Mutating a nanobody against a bacterial heme oxygenase

The starting design is a nanobody (VHH) that rests all three CDR loops, and a little of its framework, on a bacterial staphylobilin-producing heme oxygenase. All structures and effects here come from computational prediction rather than measurement, so real binding may differ.

Target sequence: MYLTINRFKVRPGQEAAFEEIWQNRESKLPDMDGFVEFHLFRGATTEEATIYLSHTLWRDKAAFDGWAKSQNFRGSHKGVRDHGTIYLGPPELEIYDSVQRISAKG

Starting nanobody: EVQLVESGGGLVQPGRSLTLSCAASGFTGIVYSVGWYRQAPGKQRELVAAIYYDIIYYADSVKGRFTISRDNAKNSIYLQMNSLRPEDTALYYCAAIELKDIRLIKYWGQGTQVTVSS

Predicted structure:
Amino acid sequence: MYLTINRFKVRPGQEAAFEEIWQNRESKLPDMDGFVEFHLFRGATTEEATIYLSHTLWRDKAAFDGWAKSQNFRGSHKGVRDHGTIYLGPPELEIYDSVQRISAKG
Amino acid sequence: EVQLVESGGGLVQPGRSLTLSCAASGFTGIVYSVGWYRQAPGKQRELVAAIYYDIIYYADSVKGRFTISRDNAKNSIYLQMNSLRPEDTALYYCAAIELKDIRLIKYWGQGTQVTVSS
Repeated sequence: MYLTINRFKVRPGQEAAFEEIWQNRESKLPDMDGFVEFHLFRGATTEEATIYLSHTLWRDKAAFDGWAKSQNFRGSHKGVRDHGTIYLGPPELEIYDSVQRISAKG
Repeated sequence: EVQLVESGGGLVQPGRSLTLSCAASGFTGIVYSVGWYRQAPGKQRELVAAIYYDIIYYADSVKGRFTISRDNAKNSIYLQMNSLRPEDTALYYCAAIELKDIRLIKYWGQGTQVTVSS
């Protein structure tokens, strides 16, 4: 399992705008080979920021690489200035290999 | 070997425009982000604009005046700088973050000087 996490710093008061953009986007993730799951988590709100984590889980690195290559052909209209009024800075990326997985019984 | 080579800097009058270019080569992994930083004399290097997946970020000081773009066919990153001001004077660096397995590797170009003066 290959996990990518993007950490977003959202300006206080812009939480609804951020969530609306992400919830209304057209995601191709469900169609990607090796995609496992995506969650967008809202964390604590401080005076400085509300932290969000995008949690994307892939079967392996090759599956993620396939998706990342497809993102190179996306149009630039996504991420236009409206996103800049929401964010306090660039997202921070973290990457993990799975070393143990335990699932709930079906 | 990863290389980032900036060009397009120069001396221009306030209110004019410049386009910076960055020729990128040598990546073997996924390029997670590309961007432009600048460093004015006596100041810390600051992020100006960057592309992260489908997110474009601009520093507040350049919003509405600068536009970042990427041409994957030419492996090039551009910064269109309009309505230049004296405070935009700086050494401008192209930067990229490469994702190799679980490692994030940041690369810098050598920089191109932009001087805005009458």

Numbering is sequential along each chain and follows no antibody scheme. In CDR1, Ile30 leans on a target helix at Asp65, Ala68 and Lys69. CDR2 covers the target loop around Pro90 and Pro91 and reaches the helix at Trp67. CDR3 lays Leu99, Ile102 and Leu104 along a target strand bearing Leu93 and Ile95, while framework Asp60 forms a salt bridge with target Arg11. Each round mutates the current lead, meaning the best design so far, and is judged against it.

1. What does Ile102Leu do in CDR3? It is predicted to be neutral, so the starting design remains the current lead. Isoleucine touches target Ile95 and Asp97, whereas leucine keeps only Ile95. The hydrophobic contact survives, which suggests that brushing against the aspartate adds little.

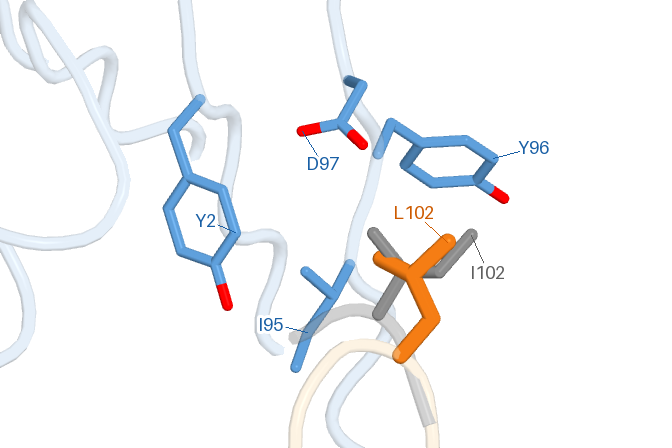
Ile102Leu beside target Ile95 and Asp97, with the old side chain in gray, the new one in orange and target residues in blue. The close-ups each come from a single predicted structure, whose polar contacts are dashed; a bond that most other predictions lack is treated as absent in the text.

2. Does Tyr57Phe in CDR2 make a difference? No real change in affinity is expected, and tyrosine stays. Both rings lie against target Gly89 and Pro90, and phenylalanine also reaches Tyr87 and Leu88. Nearby, binder Ile56 gains a backbone hydrogen bond with target His83, yet these additions bring no net benefit.

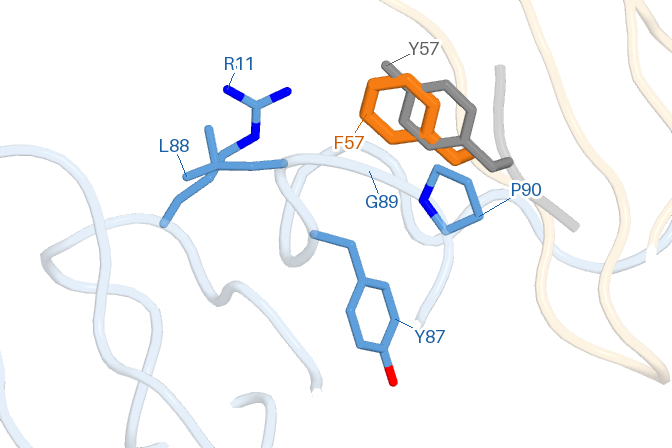
Tyr57Phe along the target loop from Tyr87 to Pro90.

3. How does Tyr32Phe fare in CDR1? The prediction is again neutral, and the mutation is set aside. Removing the hydroxyl gives up a hydrogen bond to target Asn6, while the ring holds on to target Leu93 and picks up Phe64. The added hydrophobic packing may roughly repay the lost bond.

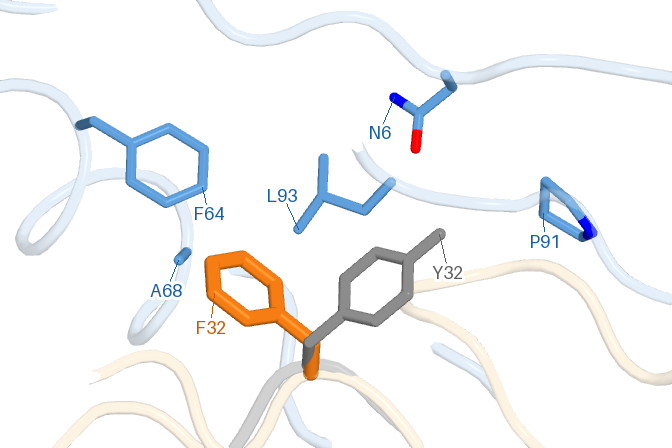
Tyr32Phe among target Asn6, Phe64 and Leu93.

4. What happens when Leu99Val shortens a CDR3 side chain? It is expected to enhance affinity, and this variant becomes the current lead. Leucine contacts target Phe64 and Ile95, but valine touches only Ile95, so the contacts do not explain the gain. One possibility is that a beta-branched side chain, which forks close to the backbone, better suits the loop's shape.

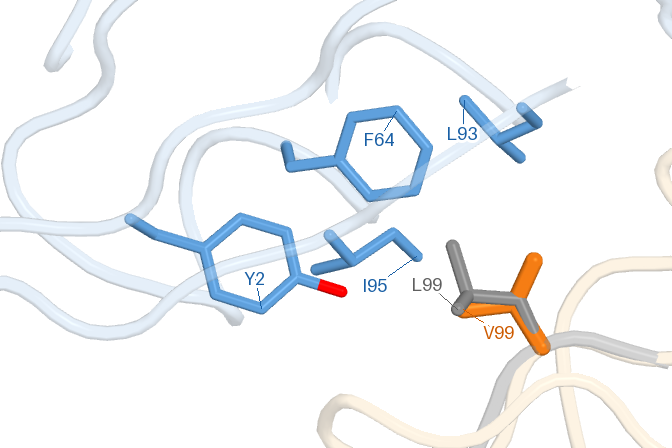
Leu99Val near target Phe64, Leu93 and Ile95.

5. What about an aromatic ring in CDR3, through Ile102Tyr? The result is a predicted loss, so isoleucine is retained. In the current lead it touches only target Ile95. Tyrosine extends to target Tyr2, Tyr96 and Asp97 as well, hydrogen bonding to the last. A longer contact list need not mean a better fit, and accommodating the large polar ring may cost more than it returns.

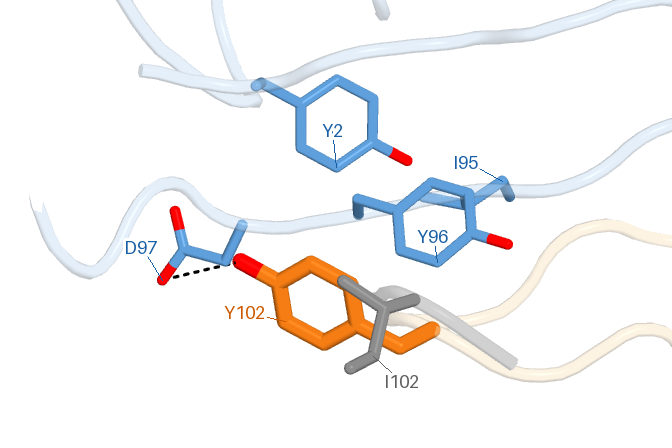
Ile102Tyr with target Tyr2, Ile95, Tyr96 and Asp97.

6. How does CDR2 respond to Tyr53Phe? This mutation is predicted to be beneficial and is carried forward. Tyrosine sits against target Trp67 and Gln71, with a backbone hydrogen bond to His77. Phenylalanine keeps Trp67 and trades the others for Phe64 and Ala68, while binder Ile30 also reaches target Phe64. Without its hydroxyl, the ring seems to settle more readily against the hydrophobic face of the helix.

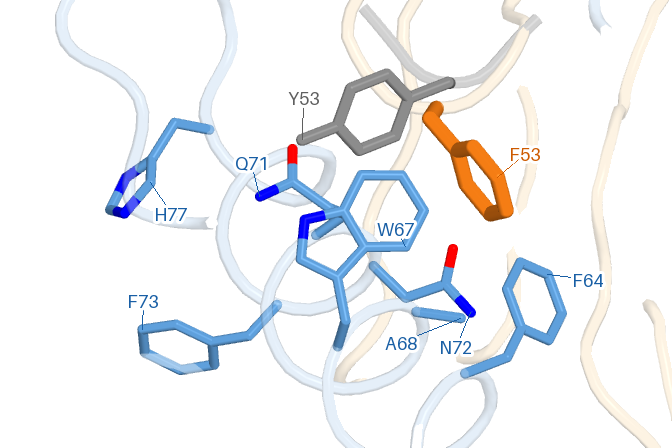
Tyr53Phe beside target Phe64, Trp67, Ala68 and Gln71.

7. Does trimming CDR3 with Ile102Val matter? Predicted affinity is about the same, and the current lead stands. Valine preserves the contact with target Ile95 and adds Tyr96, and a salt bridge appears between binder Asp54 and target Arg74. Position 102 appears to accept aliphatic side chains interchangeably, though it does less well with tyrosine.

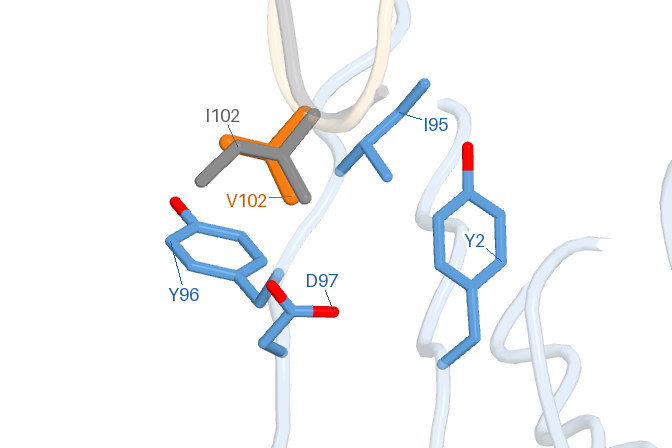
Ile102Val next to target Ile95 and Tyr96.

8. What comes of removing a CDR2 charge with Asp54Gln? It is expected neither to help nor to hurt, so aspartate stays. Aspartate only grazes target Gln71, whereas glutamine hydrogen bonds to it, and binder Ile55 gains contact with target Trp22. A surface hydrogen bond often just replaces one made with water, which could explain the flat result.

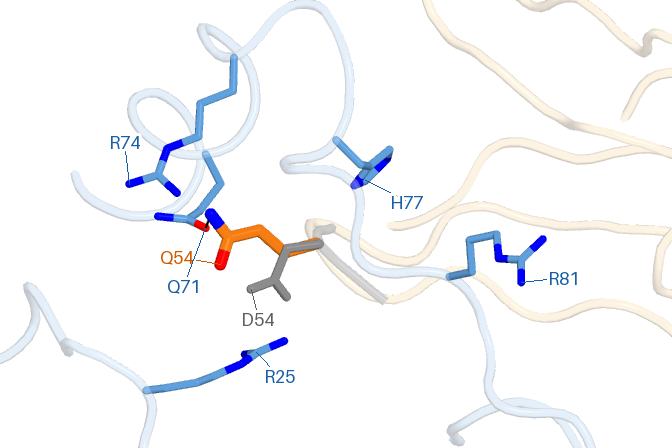
Asp54Gln near target Gln71, Arg74 and His77.

9. What do Tyr52Thr, Val99Ile and Asp101Trp do together? They give a predicted gain, and all three enter the current lead. In CDR2, the smaller Thr52 lets go of target Pro90 but keeps Pro91. In CDR3, Ile99 adds target Phe64 and Leu93 to its contact with Ile95. Trp101 preserves a backbone hydrogen bond to target Tyr2 and lies against Tyr2, Lys61 and Asp97, replacing a negative charge that sat close to that target aspartate. Relief of repulsion and fuller packing are both plausible causes, but this round cannot assign credit to any one mutation.

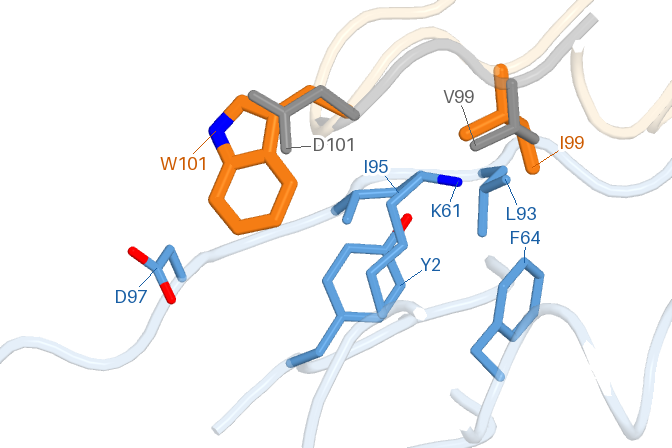
Val99Ile and Asp101Trp with target Tyr2, Lys61, Phe64, Leu93, Ile95 and Asp97.

10. What is the effect of Leu104Phe in CDR3? It is expected to help, and it joins the current lead. Leucine meets only target Leu93, while the flat ring spans Leu93, Glu94 and Ile95, probably covering the strand better. Elsewhere, binder Ala50, Ile51 and Phe53 gain contacts with target Pro90, Arg74 and Asn6, respectively. The predicted gain comes even though binder Tyr32 loses its hydrogen bonds to target Asn6 and Pro91, and Phe53 leaves target Ala68.

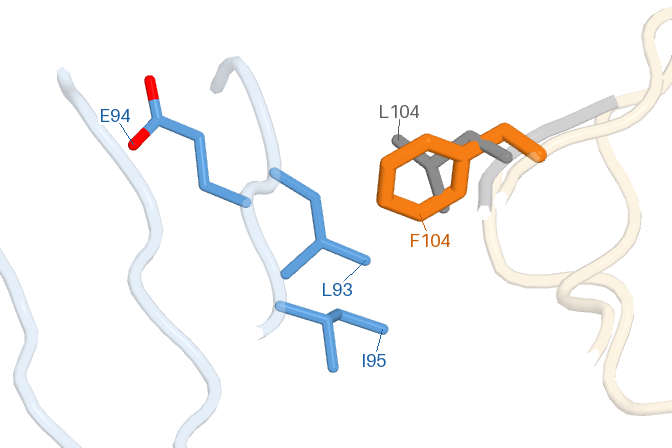
Leu104Phe over target Leu93, Glu94 and Ile95.

11. And if Phe104Tyr adds a hydroxyl to that ring? A large loss is predicted, so phenylalanine stays. Tyrosine retains target Leu93 but gives up Glu94 and Ile95, and the CDR2 contacts gained in round 10 disappear. The hydroxyl may lack either room or a polar partner here, pushing the ring out of place.

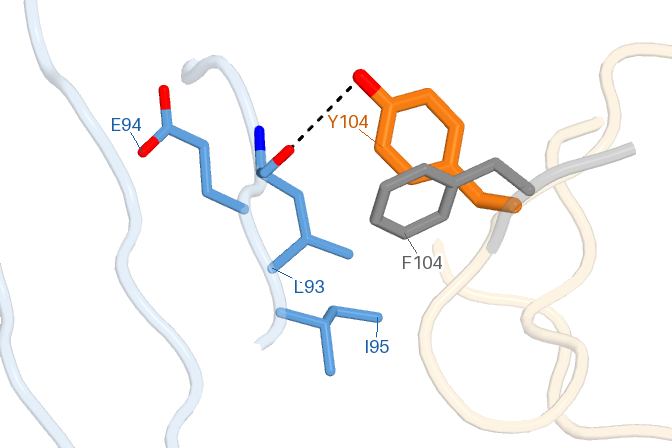
Phe104Tyr at the target strand from Leu93 to Ile95.

12. How does Thr52Trp play out in CDR2? It is expected to reduce affinity sharply and is dropped. Tryptophan touches target Pro90 in addition to threonine's Pro91, but its neighbors pay: binder Ile51 loses target Arg74, and Phe53 loses target Asn6 and Phe73. The bulky ring probably disturbs how the rest of the loop sits.

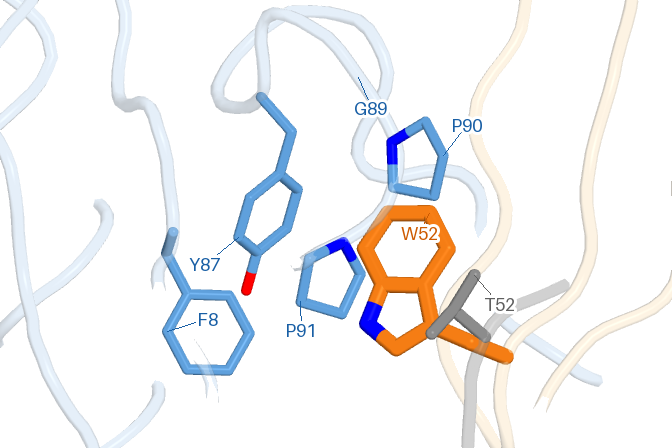
Thr52Trp beside target Tyr87, Pro90 and Pro91.

13. What about Thr52Asp at the same spot? This is predicted to be deleterious, and threonine is kept. Where threonine rests on target Pro91, aspartate hardly reaches either proline, and binder Ala50 loses target Pro90. Aspartate is close to threonine in size, so the likelier problem is a charge facing nonpolar proline rings.

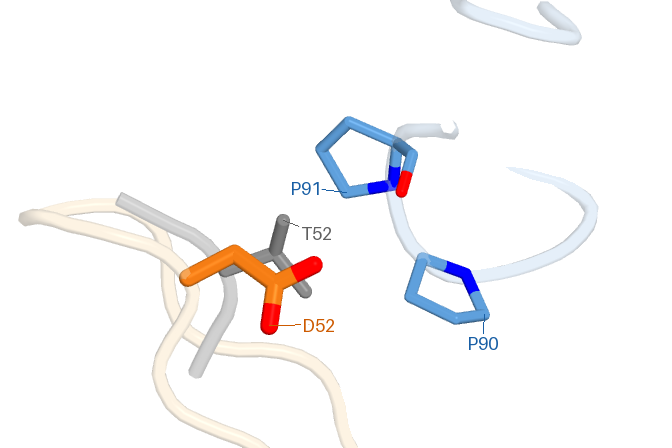
Thr52Asp next to target Pro90 and Pro91.

14. What follows when Asp54Arg reverses a CDR2 charge? The swap is expected to hurt, leaving the current lead unchanged. By now binder Asp54 hydrogen bonds to the backbone of target Arg74 and Gly75. Arginine bonds to the backbone of target Gln71 instead, and binder Ile51 and Phe53 both lose contacts. Glutamine's neutral result came in an earlier design, so the cost could reflect either the newer bonds being lost or a long, positive side chain near target Arg74.

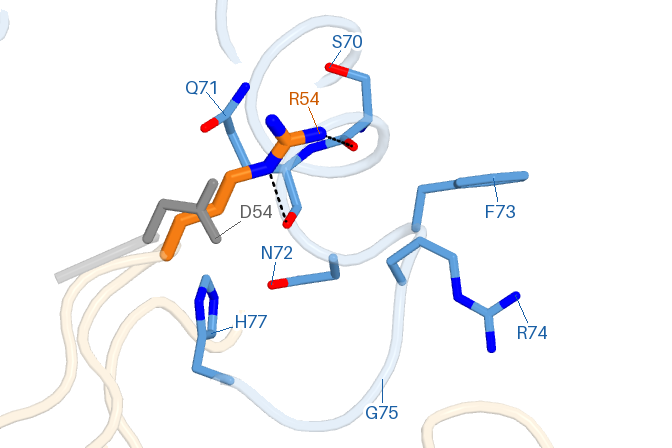
Asp54Arg among target Gln71, Arg74 and Gly75.

15. How does a larger CDR2 ring, Phe53Trp, compare? It is predicted to be strongly deleterious and is not adopted. Phenylalanine nestles among target Asn6, Phe64, Trp67, Phe73 and Leu93. Tryptophan exchanges Asn6 and Phe73 for Gln71, the nanobody shifts on the target, and binder Asp54 loses its bond to target Arg74. With tyrosine also ranking below phenylalanine, this site seems to prefer a compact, wholly nonpolar ring.

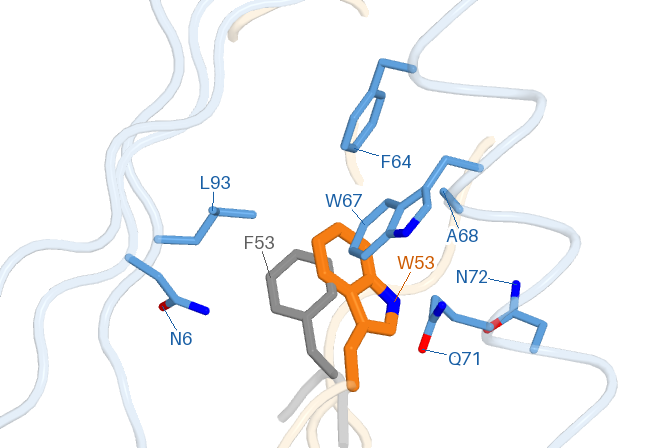
Phe53Trp with target Asn6, Phe64, Trp67, Gln71 and Leu93.

16. What is the combined effect of Phe53Pro, Tyr57Phe and Ile99Leu? The predicted loss is large, and none is carried forward. Pro53 touches only target Trp67 and Gln71, abandoning most of the aromatic cluster, whereas binder Phe57 and Leu99 keep their predecessors' partners. Proline, which also restricts the backbone, is the natural suspect. Still, it is not tested alone, and leucine at position 99 already trailed valine in round 4.

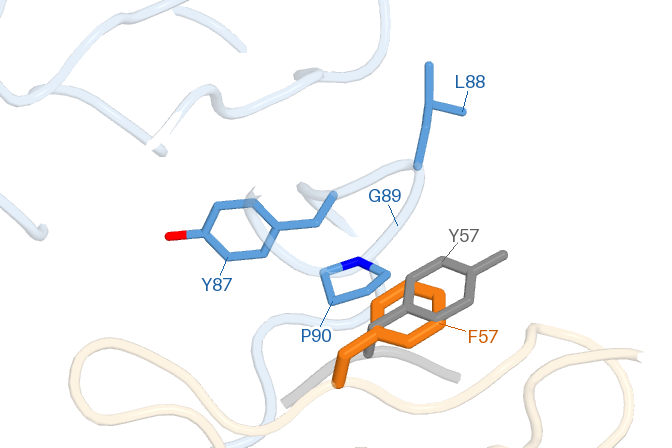
Tyr57Phe against target Tyr87, Leu88, Gly89 and Pro90.

17. What does Trp101Asn do in CDR3? Affinity is expected to fall steeply, so tryptophan remains. Asparagine keeps the backbone hydrogen bond to target Tyr2 but loses the packing against Tyr2, Lys61 and Asp97, and the nanobody changes position. Since asparagine is uncharged, tryptophan's value here seems to go beyond avoiding repulsion: its broad ring probably helps seat the loop.

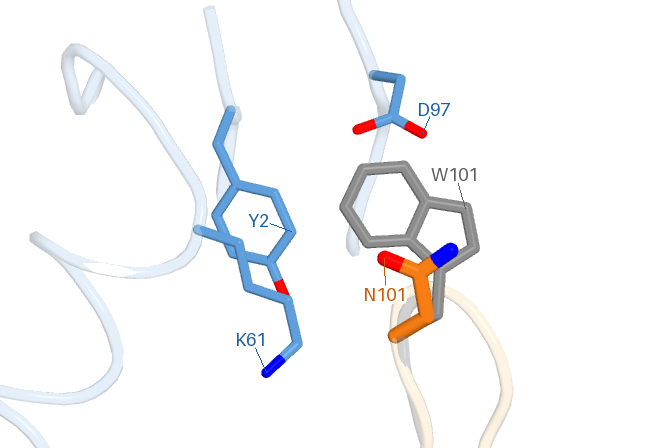
Trp101Asn near target Tyr2, Lys61 and Asp97.

The best design overall is the one from round 10, which differs from the start by Tyr52Thr, Tyr53Phe, Leu99Ile, Asp101Trp and Leu104Phe. It is predicted to bind far better than the starting nanobody, and its interface is modelled with confidence.

Final nanobody: EVQLVESGGGLVQPGRSLTLSCAASGFTGIVYSVGWYRQAPGKQRELVAAITFDIIYYADSVKGRFTISRDNAKNSIYLQMNSLRPEDTALYYCAAIEIKWIRFIKYWGQGTQVTVSS

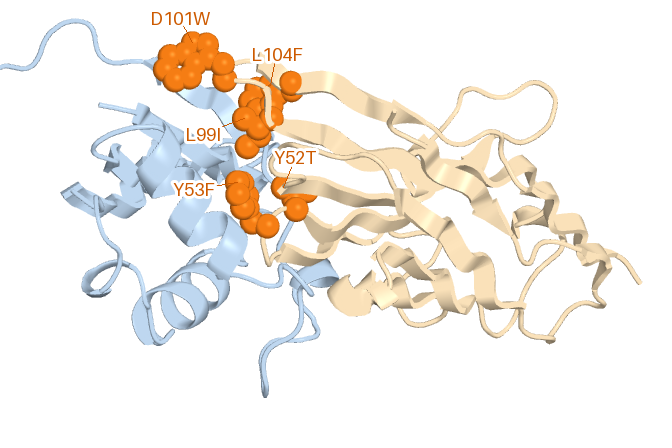
The final complex, with the target in pale blue, the nanobody in pale orange and side chains that differ from the start as orange spheres.

For this target, the predictions favor well-fitted hydrophobic side chains in CDR2 and CDR3. Three binder positions stand out: phenylalanine at 53 among target Phe64, Trp67 and Phe73; tryptophan at 101 against target Tyr2, Lys61 and Asp97; and phenylalanine at 104 across the target strand from Leu93 to Ile95.

Around these, the favored binder has a small, uncharged threonine at 52 facing target Pro91, and an aspartate at 54 that bonds to the target backbone. A beta-branched residue appears to suit position 99, although isoleucine is only tested alongside other mutations, and a modest aliphatic side chain suffices at 102. Binder positions 32 and 57 accept either tyrosine or phenylalanine, at least in the starting design.

The predictions argue against tyrosine at binder positions 53, 102 and 104, tryptophan at 52 or 53, aspartate at 52, arginine at 54, a small polar residue at 101 and, less certainly, proline at 53. Extra contacts at the mutated residue are a poor guide on their own, so each side chain is best judged also by what it does to its neighbors' fit.